# A helical minibinder against a MafI family immunity protein

A phenylalanine surrounded by acidic side chains is the most distinctive residue of this site on a MafI family immunity protein from Streptomyces. The target sequence may represent just one domain of the protein. All structures and binding effects described here were predicted by a model, and none is an experimental finding.

Target sequence: MTREETPRSWLRTRSADVINDSPIPAESKAELLEDVEAGEYAIAVEFLCSQLYEHDHKVTRRYFDALASLYEDLSVGGHHLALVEQNCLLPDHTSAD

Starting binder, 92 residues: SIEAARQRFVEIAQSYKERRGADLEGEERERFKKLIDALAELYEKPEITEETTEAAIEELGVEDPELVGAAQRLQKKFKKHNERLEAALAAQ

Backbone model:
């Protein structure tokens, strides 16, 4: 009930954070932050995922969980996020699931 | 491959077209969708530039500053995506 008024600044801040904390080049971050400033969070995070996957960047599980949570709150289709999960997570010590 | 990477980015543009287009009505929606399609075509033929993007905006008659800005930001992302892919290839 009390969450239906989540301000756009939370989505804006969270989107900016995942972009800024990512390992992509500063010039790429700048382009995505322009989308965030325009209120276009979904395309920014989709493109972020594309950059992570296409250029073999690695991220922690903590970072990925924040990105995935944001994806869910933006209601973005998960194709590009799945590529990040499958290809961009730093190795962990768990050998089996 | 570079070709596969470009196709995945075209998919992002196509998703954006449908998502942003859903907030539009009538001729504005159709013009915007055609503009995004035109940008994707220019990207696939490495003809996407500030000049070709401005020409597409003018030809298709997209006038809303927010939609013009969206197209210009997409062109920048297409350009940066290409530049980064080409740099990675050259470093091999």
């Amino acid at each position: 009930m009390t969450r239906e008024e989540t301000p756009r600044s939370w989505l804006r801040t969270r989107s900016a954070d995942v972009i800024n904390d990512s390992p992509i080049p500063a010039e790429s971050k700048a382009e995505l932050l322009e989308d965030v400033e325009a209120g276009e969070y979904a395309i920014a995070v989709e493109f972020l995922c594309s950059q992570l996957y296409e250029h073999d960047h690695k991220v922690t599980r903590r970072y990925f969980d924040a990105l995935a949570s944001l994806y869910e709150d933006l209601s973005v289709g998960g194709h590009h996020l799945a590529l990040v999960e499958q290809n961009c997570l730093l190795p962990d010590h768990t050998s089996a699931d | 491959s570079i070709e596969a990477a470009r196709q995945r980015f075209v998919e992002i543009a196509q998703s954006y077209k449908e998502r942003r287009g859903a907030d539009l009505e009538g001729e504005e929606r159709e013009r915007f969708k055609k503009l995004i399609d035109a940008l994707a075509e220019l990207y696939e033929k490495p003809e996407i530039t500030e000049e070709t993007t401005e020409a597409a905006i003018e030809e298709l008659g997209v006038e809303d500053p927010e939609l013009v800005g969206a197209a210009q930001r997409l062109q920048k992302k297409f350009k940066k995506h290409n530049e980064r892919l080409e740099a990675a290839l050259a470093a091999q």

That phenylalanine, target F47, lay against binder F9, K77 and H81. Helix 1 of the binder ran past target E40, I43, E46 and E54, while helix 4 faced target E27, E31, E34 and D35. Each step made one or more substitutions in the working design, the best one up to that point, and was compared with it.

## Helix 1 along target E40 to E46

Step 1 made Y16T. The binder's tyrosine had rested against target E40 and I43 and formed a hydrogen bond with E40. By the model, the variant was far less likely to bind, and it was dropped. No reliable bound arrangement emerged. Threonine keeps a hydroxyl, but is probably too short to cover I43 and reach E40.

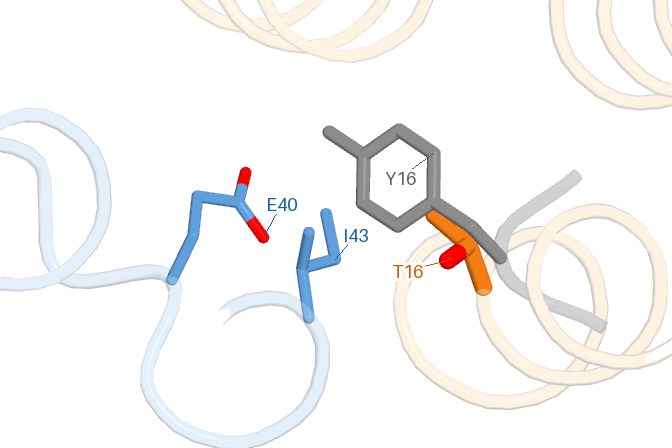
Y16T beside target E40 and I43, with the old side chain in gray, the new one in orange and target residues in blue. In every panel, a dashed line is a polar contact in that particular model; the text goes by what most predictions agree on, which may be fewer bonds.

Step 2 tried R19V, replacing an arginine that lay against target A42 and formed a salt bridge with E46. Predicted binding became much less likely, so the arginine stayed. Valine only grazed A42, and farther away binder R73 shifted from target E34 and D35 toward A38. A short, uncharged side chain cannot pair with E46, which plausibly explains the loss.

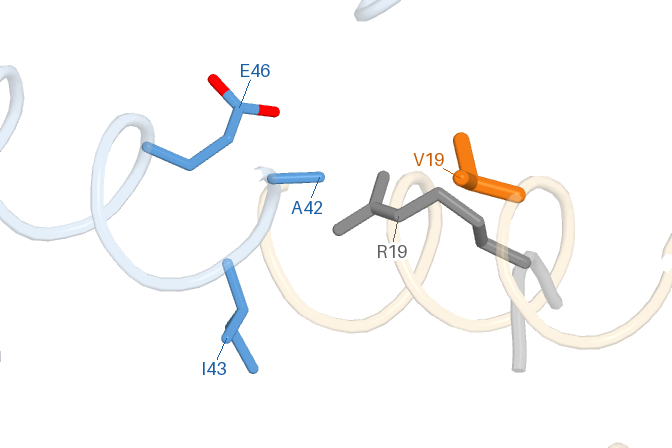
R19V with target A42, I43 and E46.

Step 3 combined I12N, Y16N and H81S. Binder I12 had touched target E46 and H80, Y16 had covered target E40 and I43, and H81 had met target F47. The model rated this variant far less likely to bind and could not place it with confidence. Stripping so much nonpolar and aromatic surface may have been responsible, though the three effects could not be separated.

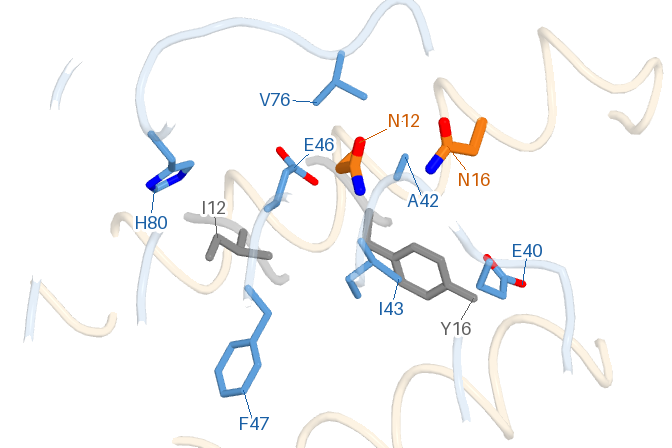
I12N and Y16N laid onto the earlier design's pose, near target E40, I43, E46, F47 and H80.

## Helix 4 and the acidic patch

Step 4 introduced R73H, R84V and L85I. Binder R73 had contacted target E34 and formed a salt bridge with D35. R84 had lain against target P25 and H55 and hydrogen-bonded to Q51 and H57, while L85 had only brushed H55. The predicted chance of binding fell sharply, and the set was discarded. With no dependable complex to inspect, the loss of a long positive side chain beside D35 was only one possible cause.

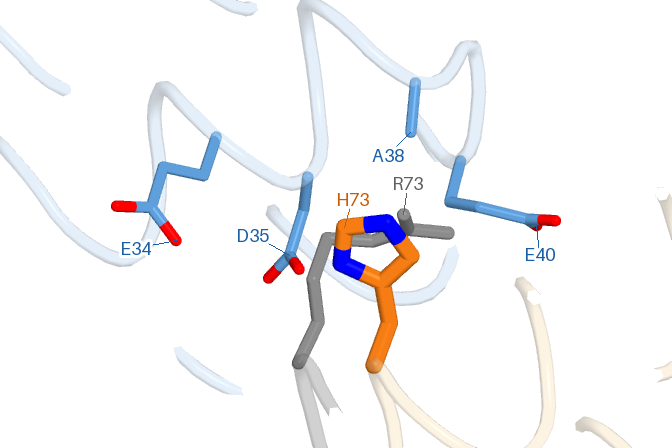
R73H near target E34, D35, A38 and E40.

In step 5, K76E reversed the charge of a lysine paired with target E34. The result was less likely to bind, by the model, and was not kept. The glutamate made no lasting contact with the target, and binder R84 lost its hydrogen bond to target Q51. An added negative charge so near target E31 and E34 was probably unfavorable.

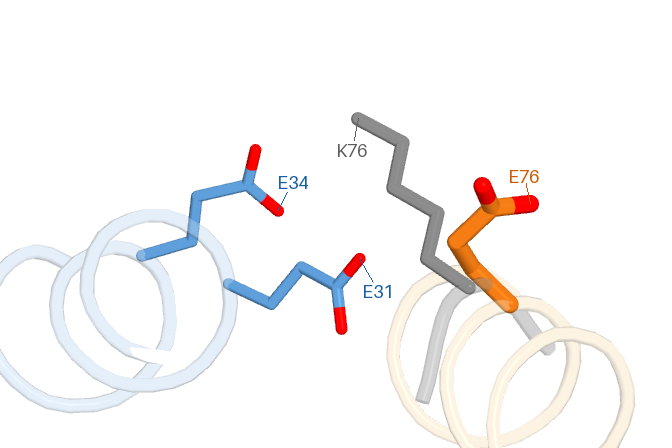
K76E opposite target E31 and E34.

Step 6 brought together F9W, R73E and R84K, changing the binder's ring against target F47, its salt bridge to D35 and its hydrogen bonds to Q51 and H57. Binding was predicted to be far less likely, and the working design stood. The model found no trustworthy placement. Repulsion between the new glutamate and target D35 was a reasonable suspect, as was crowding by tryptophan, but neither was tested alone.

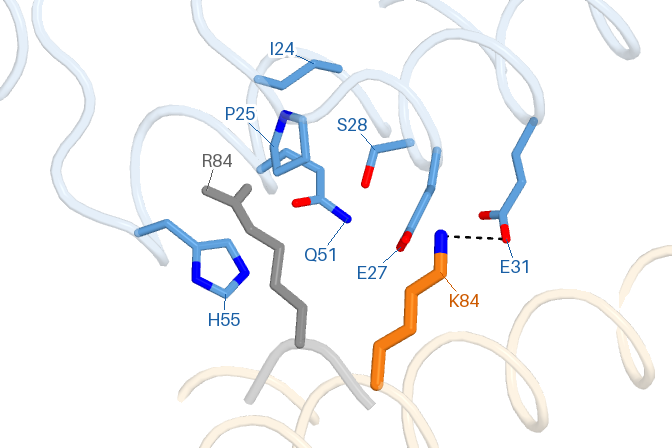
R84K among target P25, E27, S28, E31, Q51 and H55.

## Around target E46

Step 7 made I12M, R19K and L85F. Binder I12 had lain against target E46 and H80, R19 had paired with E46, and L85 had skimmed target H55. This combination was much less likely to bind in the model and was set aside. Methionine extended its contacts to target F47 and S50, but lysine missed E46 and only grazed target V76, and phenylalanine found no steady partner. The broader contact at position 12 apparently did not offset the losses.

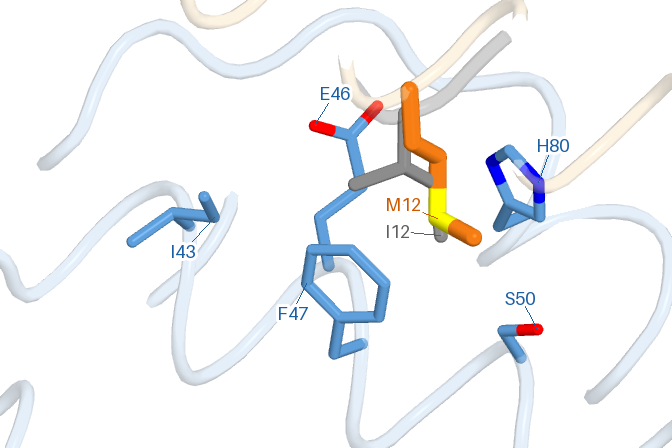
I12M with target I43, E46, F47, S50 and H80.

Step 8 tested R19K alone, again replacing the arginine that met target A42 and E46. The model judged it less likely to bind, though the drop was smaller than in step 7, and R19 was retained. Lysine still touched A42, but hydrogen-bonded to the backbone of target L74 instead of pairing with E46. Binder S15 gained a hydrogen bond to E46. Positive charge alone seemed insufficient here, perhaps because arginine's longer reach and broad guanidinium group suit the carboxylate better.

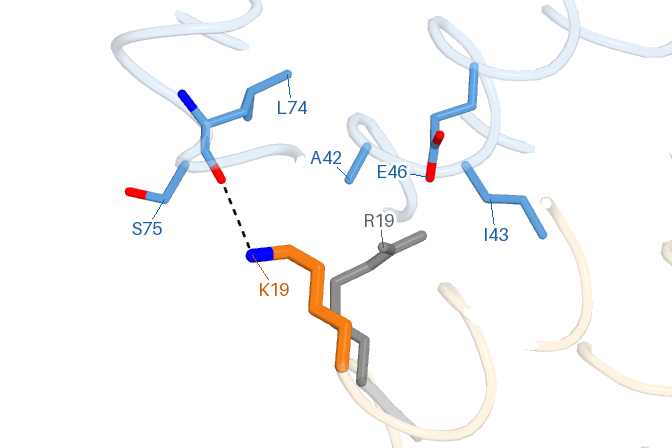
R19K near target A42, I43, E46, L74 and S75.

## The basic side chains of both helices

Step 9 applied R73Q, K76R and K80R to residues that had formed salt bridges with target D35, E34 and E27, respectively. Together they left the binder far less likely to bind, by the model, and were not adopted. Glutamine held D35 through a hydrogen bond, R76 had no persistent contact, and R80 paired with target E31. Binder Y16 also lost its hold on target E40. Weaker charge pairing and that more distant loss may both have contributed.

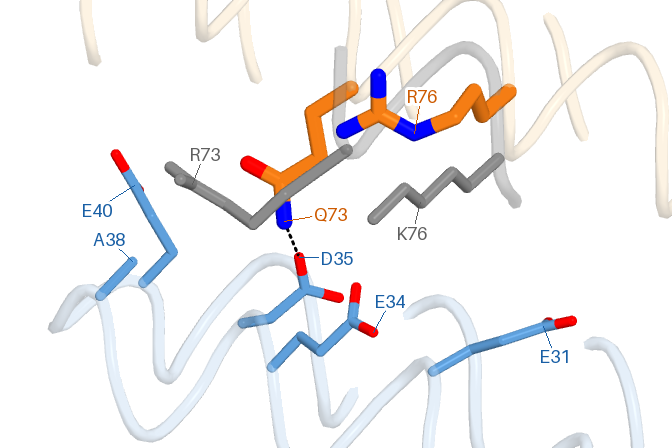
R73Q and K76R facing target E31, E34, D35, A38 and E40.

Step 10 combined R19H, R20S and K76P, replacing the binder's salt-bridge partners for target E46, E40 and E34. The modelled likelihood of binding dropped steeply, and the variant was dropped too. Its position on the target was uncertain. Much positive charge had been removed opposite an acidic surface, and proline may also have distorted helix 4.

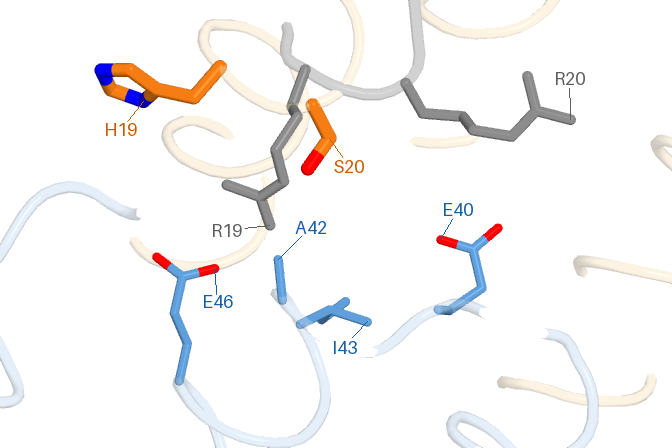
R19H and R20S laid onto the earlier design's pose, beside target E40, A42, I43 and E46.

Step 11 made F9Y, R73K and L85Y, at positions that had touched target F47, the E34 and D35 pair, and, faintly, H55. The model considered the variant far less likely to bind, so the starting sequence remained the working design. Y9 contacted target F47 and S50, K73 only brushed D35 and A38, and Y85 had no stable contact. The salt bridges from binder R8 to target E54 and from binder K76 to target E34 also disappeared. Lysine may have been a poor stand-in for R73, but this step could not assign blame.

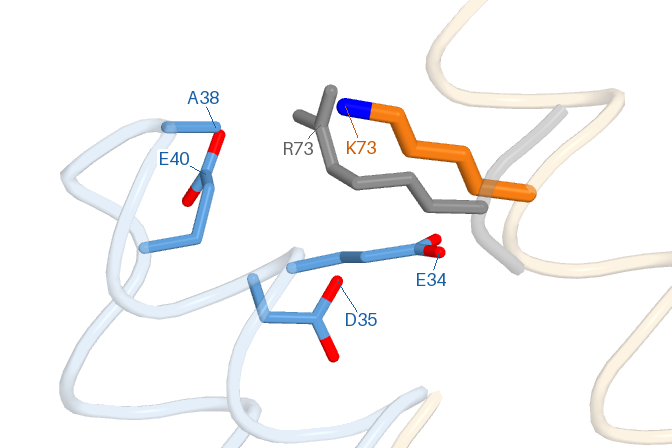
R73K with target E34, D35, A38 and E40.

## Target F47 and the edges of the site

Step 12 introduced E50P, E66Q and R84E. Binder E50, in helix 3, and E66, in helix 4, had made no sustained target contact, whereas R84 had engaged target P25, Q51, H55 and H57. By the model, this variant was more likely to bind, and it became the working design. P50 and Q66 stayed clear of the target, and E84 hydrogen-bonded to target H55. Binder I12 and L74 now met target F47, binder H81 left it, and binder K77 reached target L32. The contacts did not clearly explain the gain, since similar shifts around F47 had appeared in poorer variants, and no substitution could be credited alone.

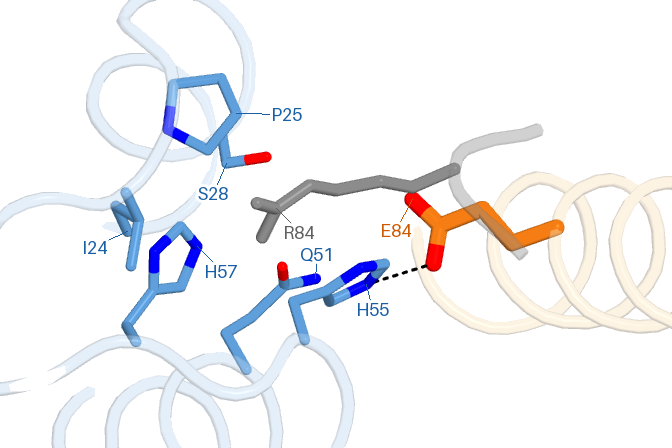
R84E near target P25, S28, Q51, H55 and H57.

Step 13 made F9Y by itself, adding a hydroxyl to the ring that lay against target F47. The model again found binding more likely, and the substitution was carried forward. Tyrosine kept the F47 contact with no new hydrogen bond, while binder E84 lost its bond to target H55. The hydroxyl might suit the polar surroundings of target S50 and Q51, but the contacts did not establish a reason. The result suggested that F9Y had not caused the loss in step 11, although the background sequence differed.

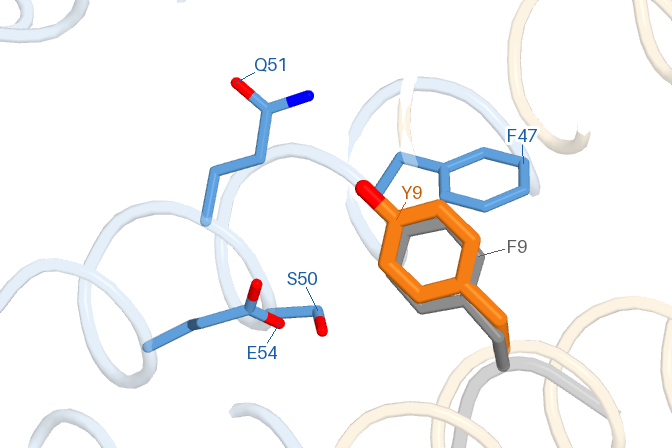
F9Y beside target F47, S50, Q51 and E54.

Step 14 combined E11Q, K76G and E84D. Binder E11 had skimmed target H79 and H80, K76 had paired with target E34, and E84 had sat near the like charge of target E54. The variant was about as likely to bind, by the model, and the working design was left unchanged. Q11 kept the faint contacts, G76 grazed target E31, and D84 made no regular contact. Binder R8 and K80 lost their salt bridges, while Y9 gained a hydrogen bond to target Q51 and K77 gained one to the backbone of target E31. The K76 salt bridge thus seemed dispensable in this setting, so the cost of K76E may have come mainly from its negative charge.

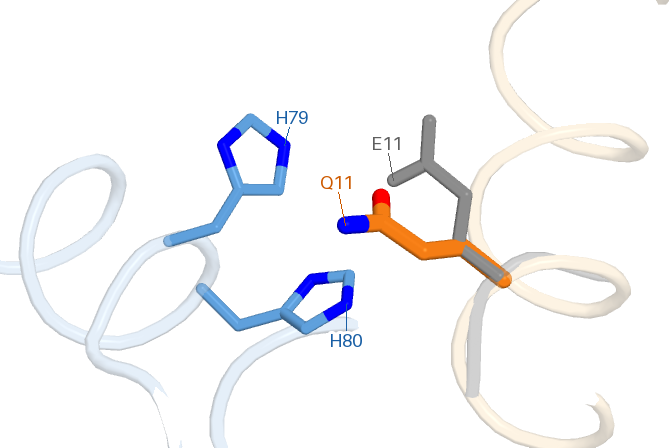
E11Q next to target H79 and H80.

## The Y53 and E54 end

Step 15 made A5D, R8D and H81F. All three binder residues had met target E54: A5 lightly, R8 through a salt bridge and H81 through a hydrogen bond. R8 had also rested against target Y53 and H80. The prediction was that binding would be far less likely, and the set was rejected. D8 hydrogen-bonded to target S50 and H80, but both aspartates sat close to E54, which F81 only brushed. Replacing that glutamate's polar partners with like charges and a nonpolar ring probably accounted for the loss.

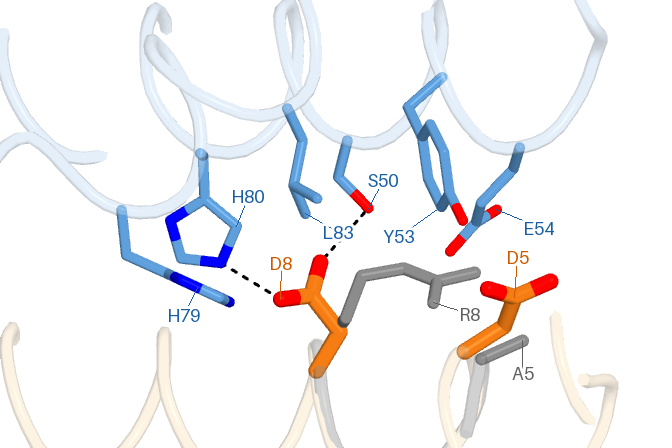
R8D and A5D near target S50, Y53, E54 and H80.

Step 16 tried R8H, Y16P and L85Y. Binder R8 had engaged target Y53, E54 and H80, Y16 had held target E40 and I43, and L85 now lay at the fringe of E54. Far less likely to bind in the model, this variant was not kept. It gave no credible docked structure. Proline removed a ring that step 1 had suggested was important and could have bent helix 1, so little could be concluded about the other substitutions.

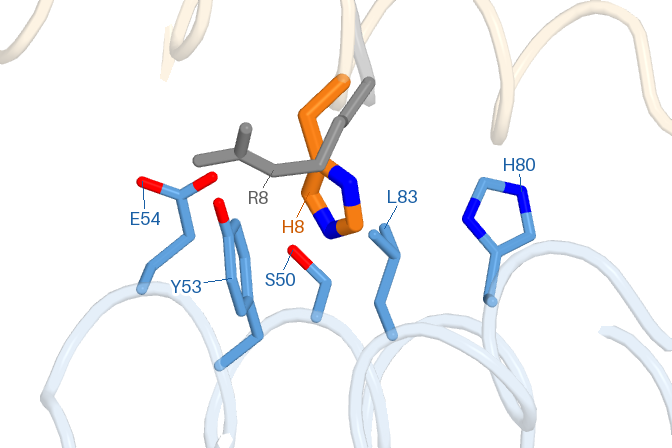
R8H with target S50, Y53, E54, H80 and L83.

Step 17 made R8K, Y16L and R20K. The binder's arginines had paired with target E54 and E40, and its tyrosine had touched target I43 and hydrogen-bonded to E40. The model put the chance of binding much lower, and the working design stayed. K8 lay against target Y53, H80 and L83 without the E54 salt bridge. L16 kept I43 but lost E40, while K20 preserved its salt bridge. These conservative substitutions retained much of the packing, so the missing polar contacts were the likelier cause.

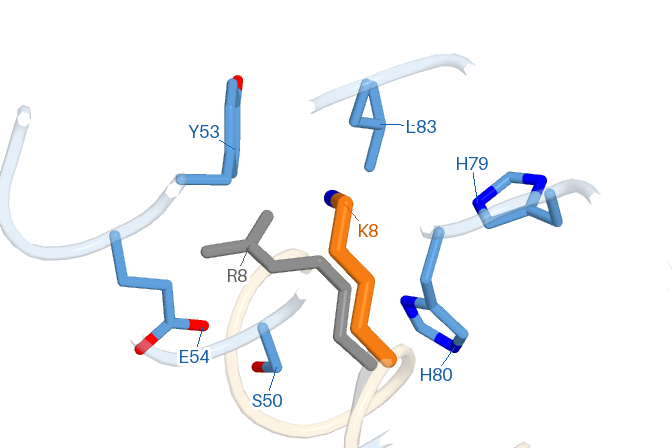
R8K among target S50, Y53, E54, H80 and L83.

## The resulting complex

The best design was the one from step 13, carrying F9Y, E50P, E66Q and R84E. By the model, it was far more likely to bind than the starting binder, and its interface was predicted with confidence.

Final binder: SIEAARQRYVEIAQSYKERRGADLEGEERERFKKLIDALAELYEKPEITPETTEAAIEELGVEDPQLVGAAQRLQKKFKKHNEELEAALAAQ

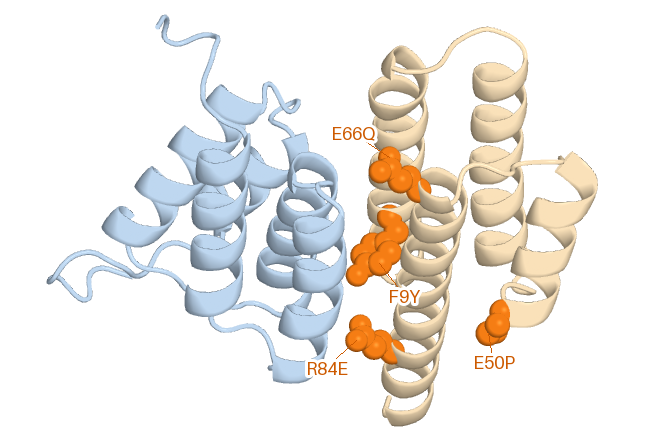
The whole final complex, with the target in pale blue, the binder in pale orange and side chains that differ from the start as orange spheres.

## What this target wants

The predictions favored a nonpolar center edged with long, positively charged side chains. Binder Y9, I12, L74 and K77 covered target F47, with tyrosine preferred over phenylalanine at position 9. The clearest single-substitution evidence supported tyrosine at 16, spanning target I43 and E40, and arginine at 19, paired with target E46.

Around that center, the favored design matched binder R8 with target E54, R20 with target E40, R73 and K77 with target D35, and K80 with target E31. Every variant that replaced R8 or R73 was predicted to be much less likely to bind, though each also carried other substitutions. Position 76 tolerated glycine in one combination, and position 84 did not need its arginine.

The predictions argued against shortening Y16, treating lysine as equivalent to arginine, and placing acidic residues at position 76 or at 5 and 8 together. Prolines at 16 and 76 appeared only in poor variants, unlike the one at 50, away from the interface. Charge matching was a guide with exceptions, since the favored design kept binder E84 close to target E54.